Substitutions in a minibinder against a PRC-barrel protein

Target, a Bacteroidota PRC-barrel domain-containing protein (possibly a single domain of it): MQHNIKSLIGFRMEAADGDIGRVEEFYFEETSWLIRYLIIETGNWLLNRKVLIVPQAIKQCDAKAEVFRTNLTTEQIRTSPDVGTDQLVSRQQTMPLYGHYDWEWYGSGFYAGGLEAVMDNDPVIDAQDEKGDLHLRSTEEVKGYQIHTADGDFGHVSDFILDDTTWQIIYLVVDTHKWFGGTKLLIKTSAINEIQWGNAKVMVNIITETIKDCPVFDESEFNHS

Starting binder, 63 residues: SAPPFFPVYQIDDSMDKKLRRKVIRFLARFERKALKYGLSPEEYQRFFIEKLSKLLERERRKQ

A model of the two together, with the target as the first chain:
């Protein structure tokens, strides 16, 4: 089922044994357009902390009930790694992280001998993000970016269309203002070359004349109740 | 694709949005590299804590 991301904000996120909270934000990888994390605003049960949940933990999107259902337990969430504080990092140093989630690590095609040599002599293991890989973006960061075509700027990103089975963003919703009578158009993410963060632009393969042939965004097709 | 090492992380609500984005990008990059190099669970935990601590210390010094 396809959804505009604005309609998914505020959906309830459920654990197997209780309520986690409400969906606040989506992070995606810009080259694949796959959702990497959902940001969940919790309530009193987790001291109003936010949680990041991967799409793979979500077993169902129920649009009628406005809920995402997960296989996670509230205990798994409560004991999950807490990032961004000195005290929590120290606690992580004293806890065995892998036995708790029952995740199988060694079943995924591991290269044991070559890995140790690479890690000791290759800075690739350094996960710094200052000048490195900038592929991960928030949908909130990209909202308002101008669509840049071969012959100029056209409109701006107002929303995203997500497939809840593949967890891929398949369209951008583009607000054209008065360019085409104030309509919003759907631009396939396959037509996007790159996102220019410094210029706040989304670079597309399509010329402005061809954009008039893009589908019109019809909210009634995505927000069924 | 293989599941990530952790299906869930917690973040302090008071974390600045710029720092939050950097931490989230770190998590995704670190997991990709750990899978690429096939880190053992013990190696993952050690390097995760080390690199995350360095990121947080570096960002505090900028503020």

The site centred on the target's K50–I53 strand and S80–G84 loop. Binder residues 8–11 formed a strand between them, the first helix crossed target Y27 and Y37, and the second approached target V83–Q93. All structures and binding effects here were computed, and none was measured.

Round 1 tested L56V in the second helix, where the leucine grazed target G84, T85 and V89. Introduced into this binder, it was predicted to be neutral. Valine rested against target G84, suggesting that this peripheral position needed little bulk. The starting design remained the running best.

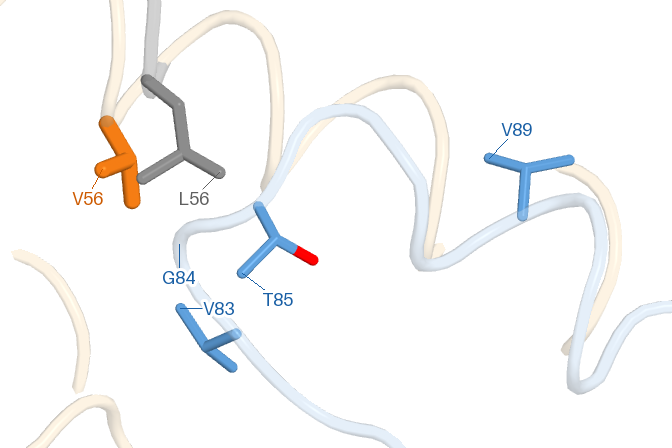
L56V beside target G84, T85 and V89, with the old side chain gray, the new one orange and target residues blue. In every panel, a dashed line is a polar contact in that particular model; the text follows the consensus of the predictions, so the two can differ.

Round 2 combined F5W+S40V+I49Y. Loop residues F5 and S40 met target W105, the serine only lightly, and I49 lay against target Q92 and Q93. Predicted binding was essentially unchanged, and the set was dropped. Tryptophan kept the W105 contact, valine made no lasting one, and tyrosine reached target L88, V89 and Q92.

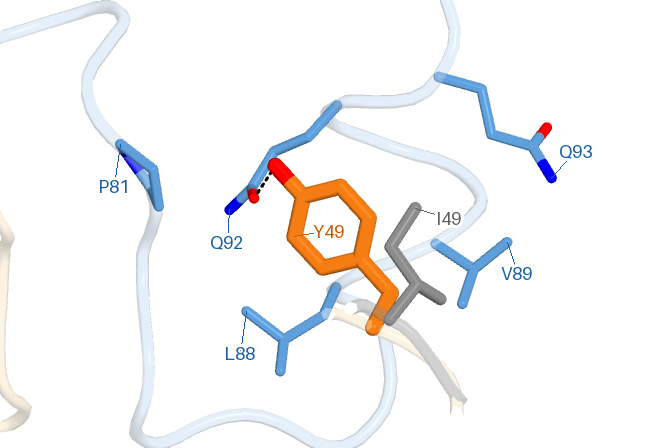
I49Y near target L88, V89, Q92 and Q93.

Round 3 made A2F+E31I+R58Y. Only E31, in the first helix, had a stable contact, a salt bridge to target R36. The variant was predicted to bind worse and was discarded. The pose moved, with isoleucine meeting target Y111, phenylalanine brushing target Y98 and tyrosine finding no steady partner. Losing the bridge was a plausible cost, though not an isolated one.

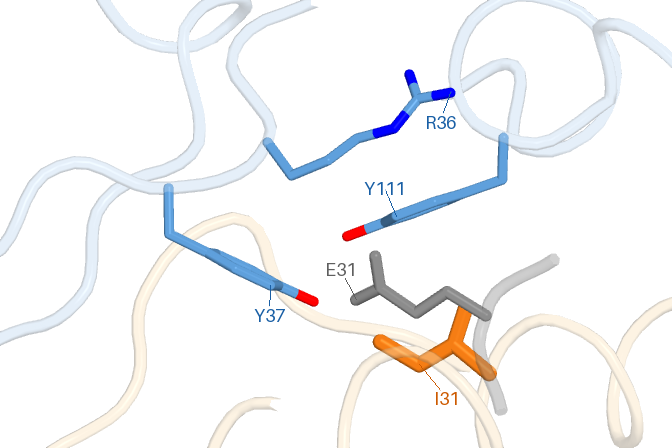
E31I with target R36, Y37 and Y111.

Round 4 introduced Y9N+P41V+L52S. Strand residue Y9 made a backbone hydrogen bond to target L52 and touched target P81. In the second helix, P41 met target Y98 and W105, and binder L52 met target V83 and V89. This was a weaker predicted hit than the running best. The backbone bond survived, but all three side chains lost their contacts and the pose shifted, so reduced nonpolar packing was the likely cause.

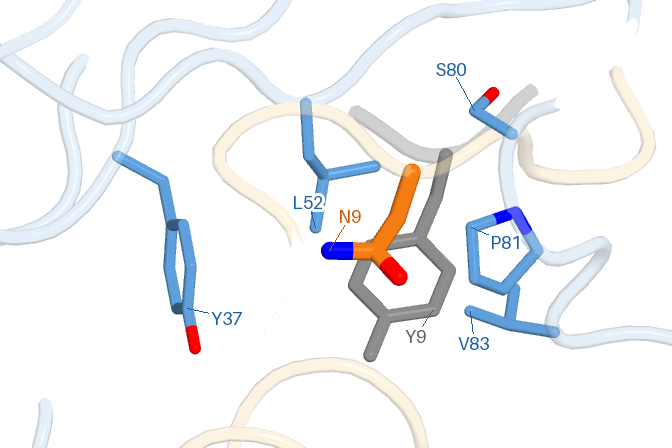
Y9N with target L52, P81 and V83.

Round 5 tested I24E+E31A+R60Q. In the first helix, I24 sat against target Y27, Y37 and L52, while E31 and R60 formed salt bridges with target R36 and D86. The set was a large predicted setback, and no reliable bound arrangement emerged. Burying a carboxylate in a hydrophobic patch would be costly, but the two removed bridging residues could also have contributed.

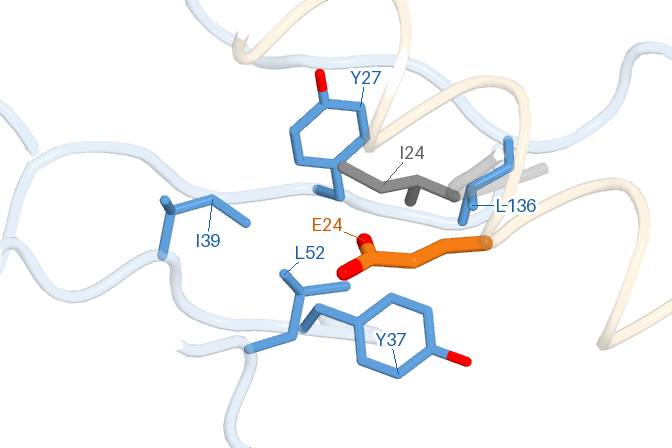
I24E, laid onto the earlier design's pose, with target Y27, Y37 and L52.

Round 6 made R20E alone. This first-helix arginine bridged target E24 and E25 but lay against the like-charged target K50. Predicted binding improved, and the variant became the running best. Glutamate formed a salt bridge with K50, while binder K17 took over the acidic pair. Turning repulsion into attraction apparently outweighed the new proximity to target E25.

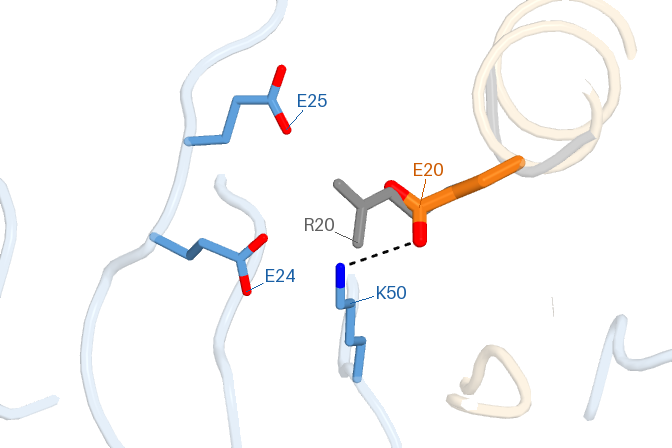
R20E with target E24, E25 and K50.

Round 7 combined Y9H+I49W+L55M. Y9 lay against target P81, I49 now touched target L88, and L55 skimmed target Q128. The variant was predicted to bind about equally and was not kept. Histidine preserved the backbone bond and the P81 contact, suggesting that another ring could serve there. Tryptophan met target D82, and methionine had no stable partner.

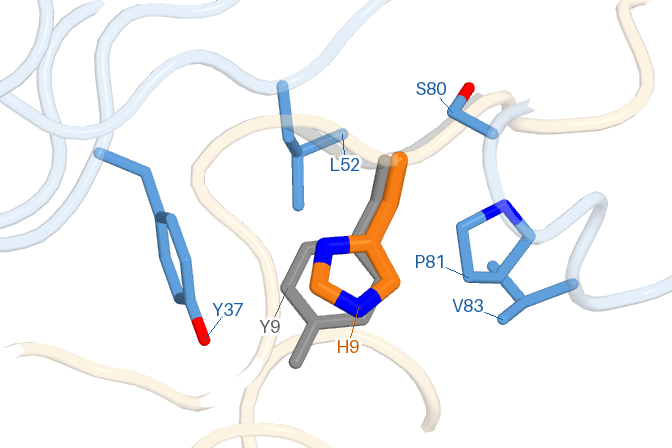
Y9H with target L52, P81 and V83.

Round 8 introduced F5L+Y9L+E59D. F5 lightly touched target Y106 and G107, Y9 held its place by target P81, and E59 had no steady contact. The result was a weaker predicted hit than the running best. L9 kept the backbone bond and met target P81 and V83, while L5 only grazed target L97. Binder F6 and P7 lost target Y101 and L72, respectively, which hinted at a loosened N-terminal loop.

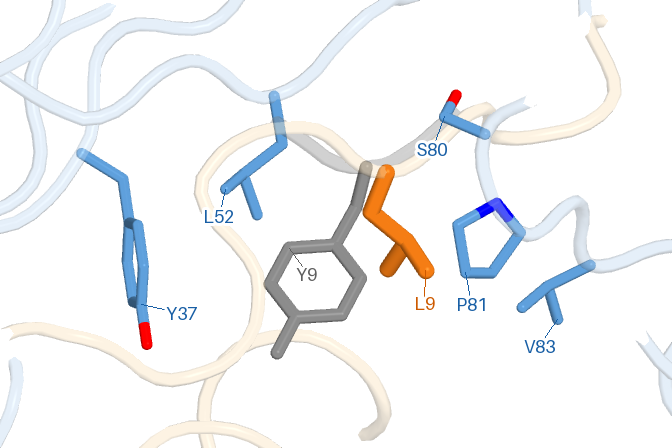
Y9L with target L52, P81 and V83.

Round 9 tested E20F, replacing the glutamate that paired with target K50 near target E25. This was a predicted setback, and E20 stayed. Phenylalanine contacted target Y27, I39 and K50, but the salt bridge disappeared, as did that between binder K17 and target E24. Charge pairing evidently mattered more here than added nonpolar surface.

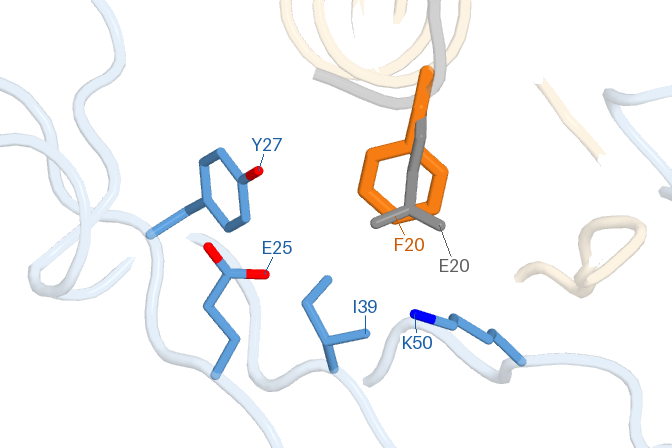
E20F with target E25, Y27, I39 and K50.

Round 10 made P7A+Q10I+R60L. P7 touched target L72 and Y101, strand residue Q10 hydrogen-bonded to target I77, R78 and S80, and R60 bridged target D86. Computed binding was about unchanged, so the set was not adopted. Alanine kept the backbone bond to target V54, and leucine met target T85. Isoleucine kept the backbone bonds to target P81 and V83 and nestled among target L46, R49, R78 and D82, perhaps offsetting the lost side-chain hydrogen bonds.

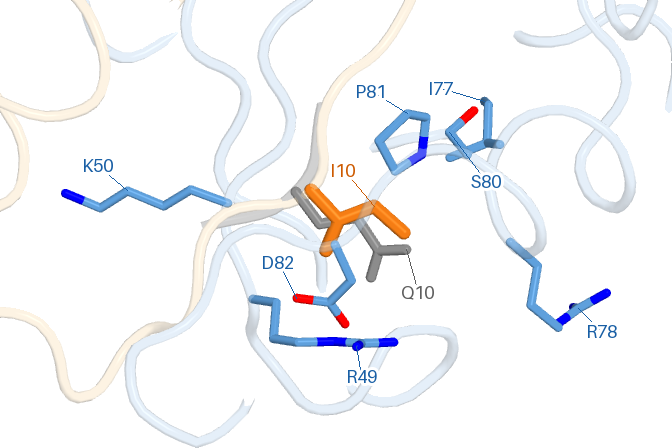
Q10I with target R49, I77, R78, S80 and D82.

Round 11 tested I11Q in the strand, where isoleucine made a backbone bond to target K50 and lay against target L52 and V83. The variant was predicted to bind worse and was rejected. Glutamine kept the bond and touched K50 and L52 but lost V83. A polar amide probably suited the space between two aliphatic side chains poorly.

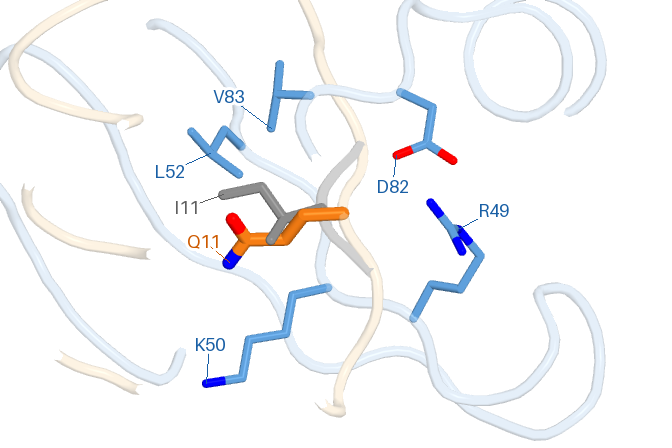
I11Q with target K50, L52 and V83.

Round 12 combined F5L+D13H+E31Y. F5 brushed target Y106 and G107, loop residue D13 touched target N48, and E31 bridged target R36. The binder was a weaker predicted hit than the running best. Leucine met target W105, histidine stayed by N48, and tyrosine had no lasting contact. Every replacement of E31 had accompanied a predicted decline, although F5L had also appeared in a weaker variant.

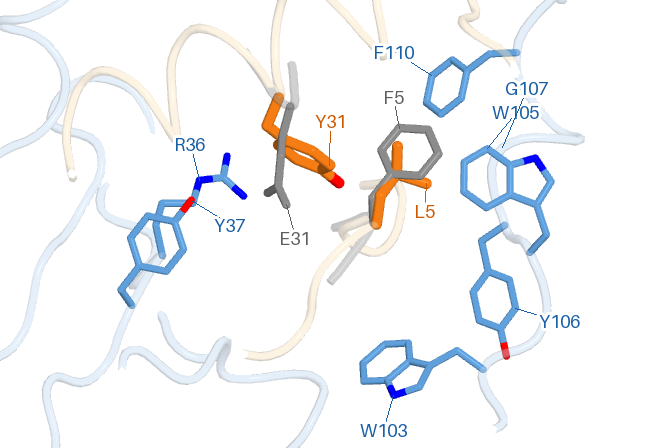
F5L and E31Y with target R36, W105, Y106 and G107.

Round 13 introduced Q10I+I24V+L52Y. Q10 hydrogen-bonded to target I77, R78 and S80, I24 lay against target Y27, Y37 and L52, and binder L52 touched target V83 and L88. The set was a predicted improvement and became the running best, retaining R20E. Isoleucine again replaced side-chain hydrogen bonds with packing, and valine kept the partners of I24. Tyrosine covered target V83 and G84 and hydrogen-bonded to the G84 backbone. That was a plausible source of the gain, but the three effects were not separated.

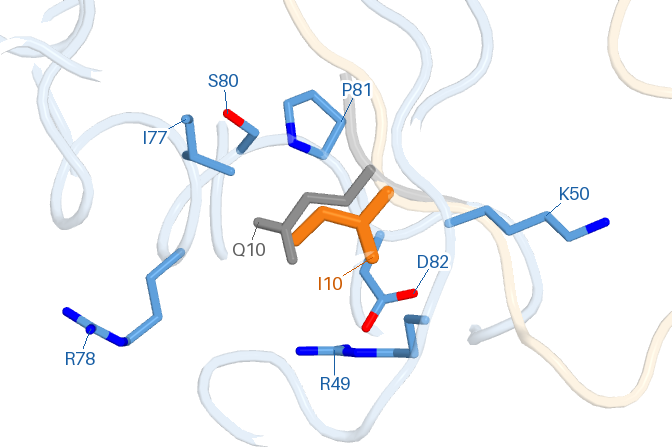
Q10I with target R49, R78, S80, P81 and D82.

Round 14 made D13N in the loop after the strand, where aspartate now rested against target R49. Predicted binding stayed about level, and D13 was kept. Asparagine touched target N48 and R49 and hydrogen-bonded to the N48 backbone, so the negative charge seemed dispensable.

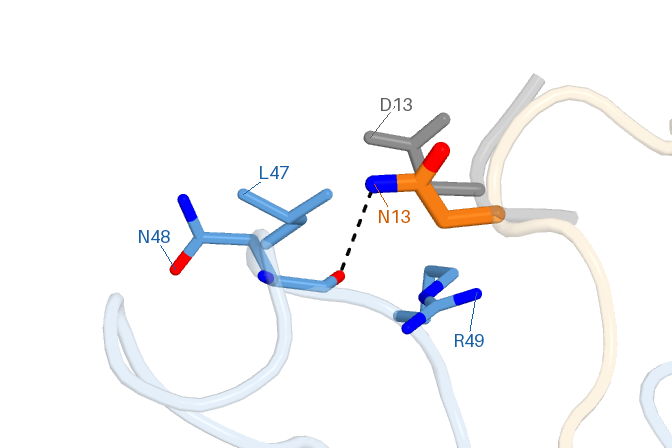
D13N with target L47, N48 and R49.

Round 15 tested Y37F in the binder's first helix, where the tyrosine touched target I125. The variant was predicted to bind about equally and was not carried forward. Phenylalanine met target V118 instead, suggesting that neither the hydroxyl nor that particular partner was essential.

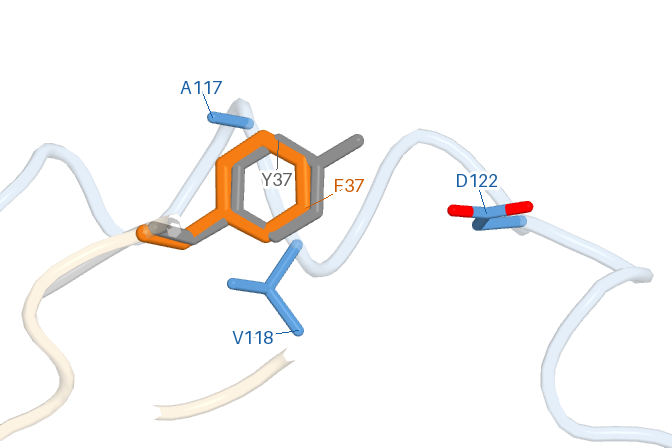
Y37F, with the old binder laid onto the new pose, near target A117, V118 and D122.

Round 16 made V8L in the strand, where valine contacted target L72, I77 and S80. The result was a comparable predicted hit, and V8 stayed. Leucine reached target V51 and I53 while leaving L72, so the pocket appeared to accept either aliphatic residue.

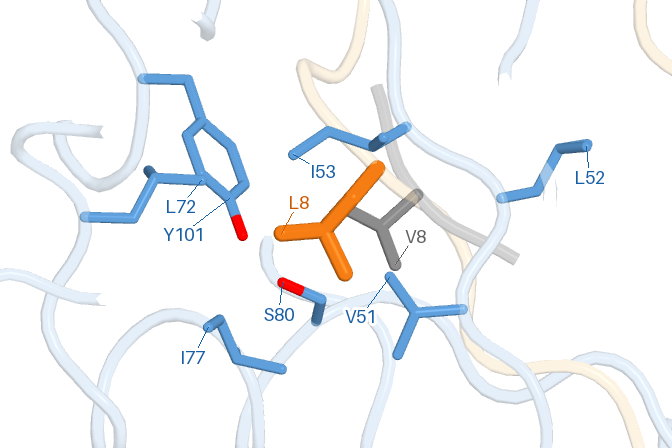
V8L with target V51, I53, L72, I77 and S80.

Round 17 tested Y52Q, replacing the tyrosine that covered target V83 and G84 and bonded to the G84 backbone. This was a predicted setback, and Y52 was retained. Glutamine still touched V83 and hydrogen-bonded to the backbone of target G84 and T85, but no longer lay against G84. Hydrogen bonding apparently could not replace the ring's packing.

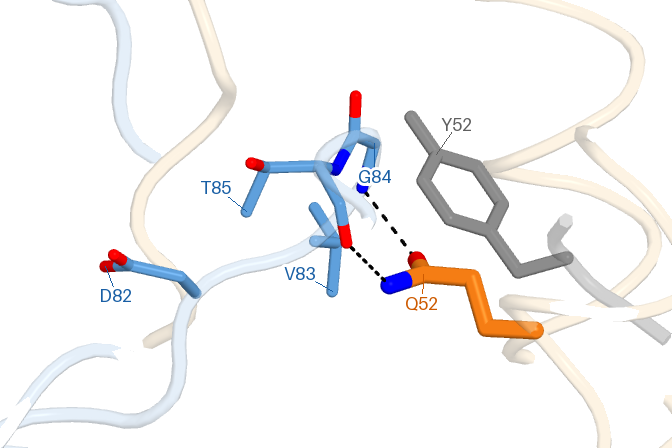
Y52Q with target V83, G84 and T85.

Round 18 combined Y37N+K51A+L55I. Binder Y37 touched target I125, K51 in the second helix hydrogen-bonded to that residue's backbone, and L55 had no stable contact. Predicted binding was reduced. The pose shifted, asparagine met target Y111, alanine met target M119, and isoleucine remained unengaged. Binder K33 also left I125, so release of this target loop was a possible cause.

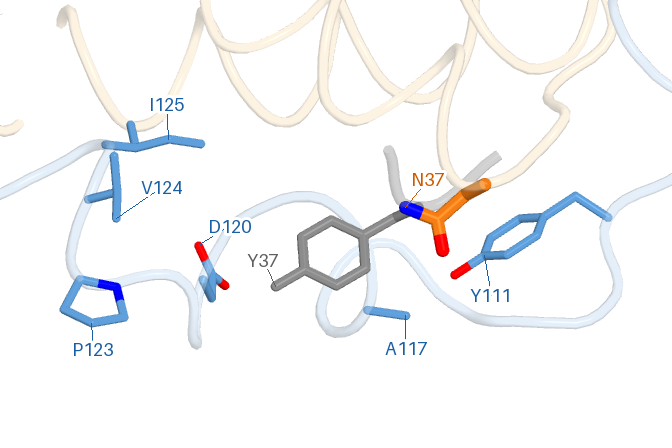
Y37N with target Y111, P123, V124 and I125.

The best design overall came from round 13 and carried Q10I+R20E+I24V+L52Y. It had a confidently modelled interface and was predicted to bind far better than the start.

Final binder: SAPPFFPVYIIDDSMDKKLERKVVRFLARFERKALKYGLSPEEYQRFFIEKYSKLLERERRKQ

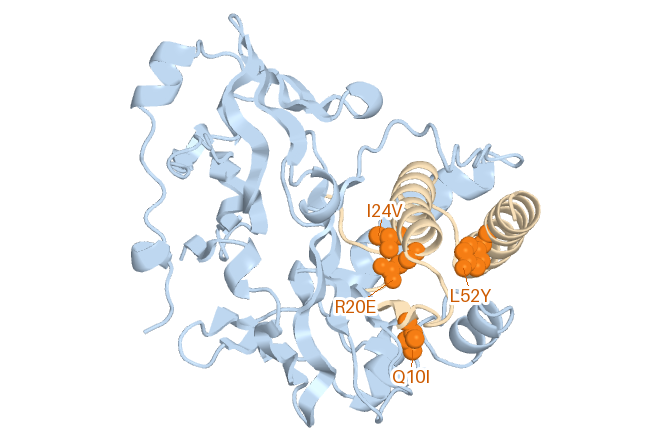
The whole final complex, with the target pale blue, the binder pale orange and side chains differing from the start as orange spheres.

The predictions favored a binder whose residues 7–12 made backbone hydrogen bonds to target K50, L52, V54, P81 and V83. Along that stretch, position 8 accepted valine or leucine, position 9 tyrosine or histidine, and position 10 isoleucine or glutamine. Position 11 preferred isoleucine to a polar amide.

In the first helix, the models favored glutamate at 20 facing target K50, with binder K17 serving target E24 and E25. They also supported an aliphatic residue at 24 against target Y27, Y37 and L52 and, less certainly, glutamate at 31 beside target R36 and an aromatic residue at 37. In the second helix, tyrosine at 52 suited target V83 and G84, while changes at 49 and 56 brought no predicted gain.

The clearest choices to avoid were arginine or phenylalanine at 20 and glutamine at 11 or 52. Glutamate at 24, leucine at 5, serine at 52 and the loss of E31 were also disfavored, though only in combination with other substitutions.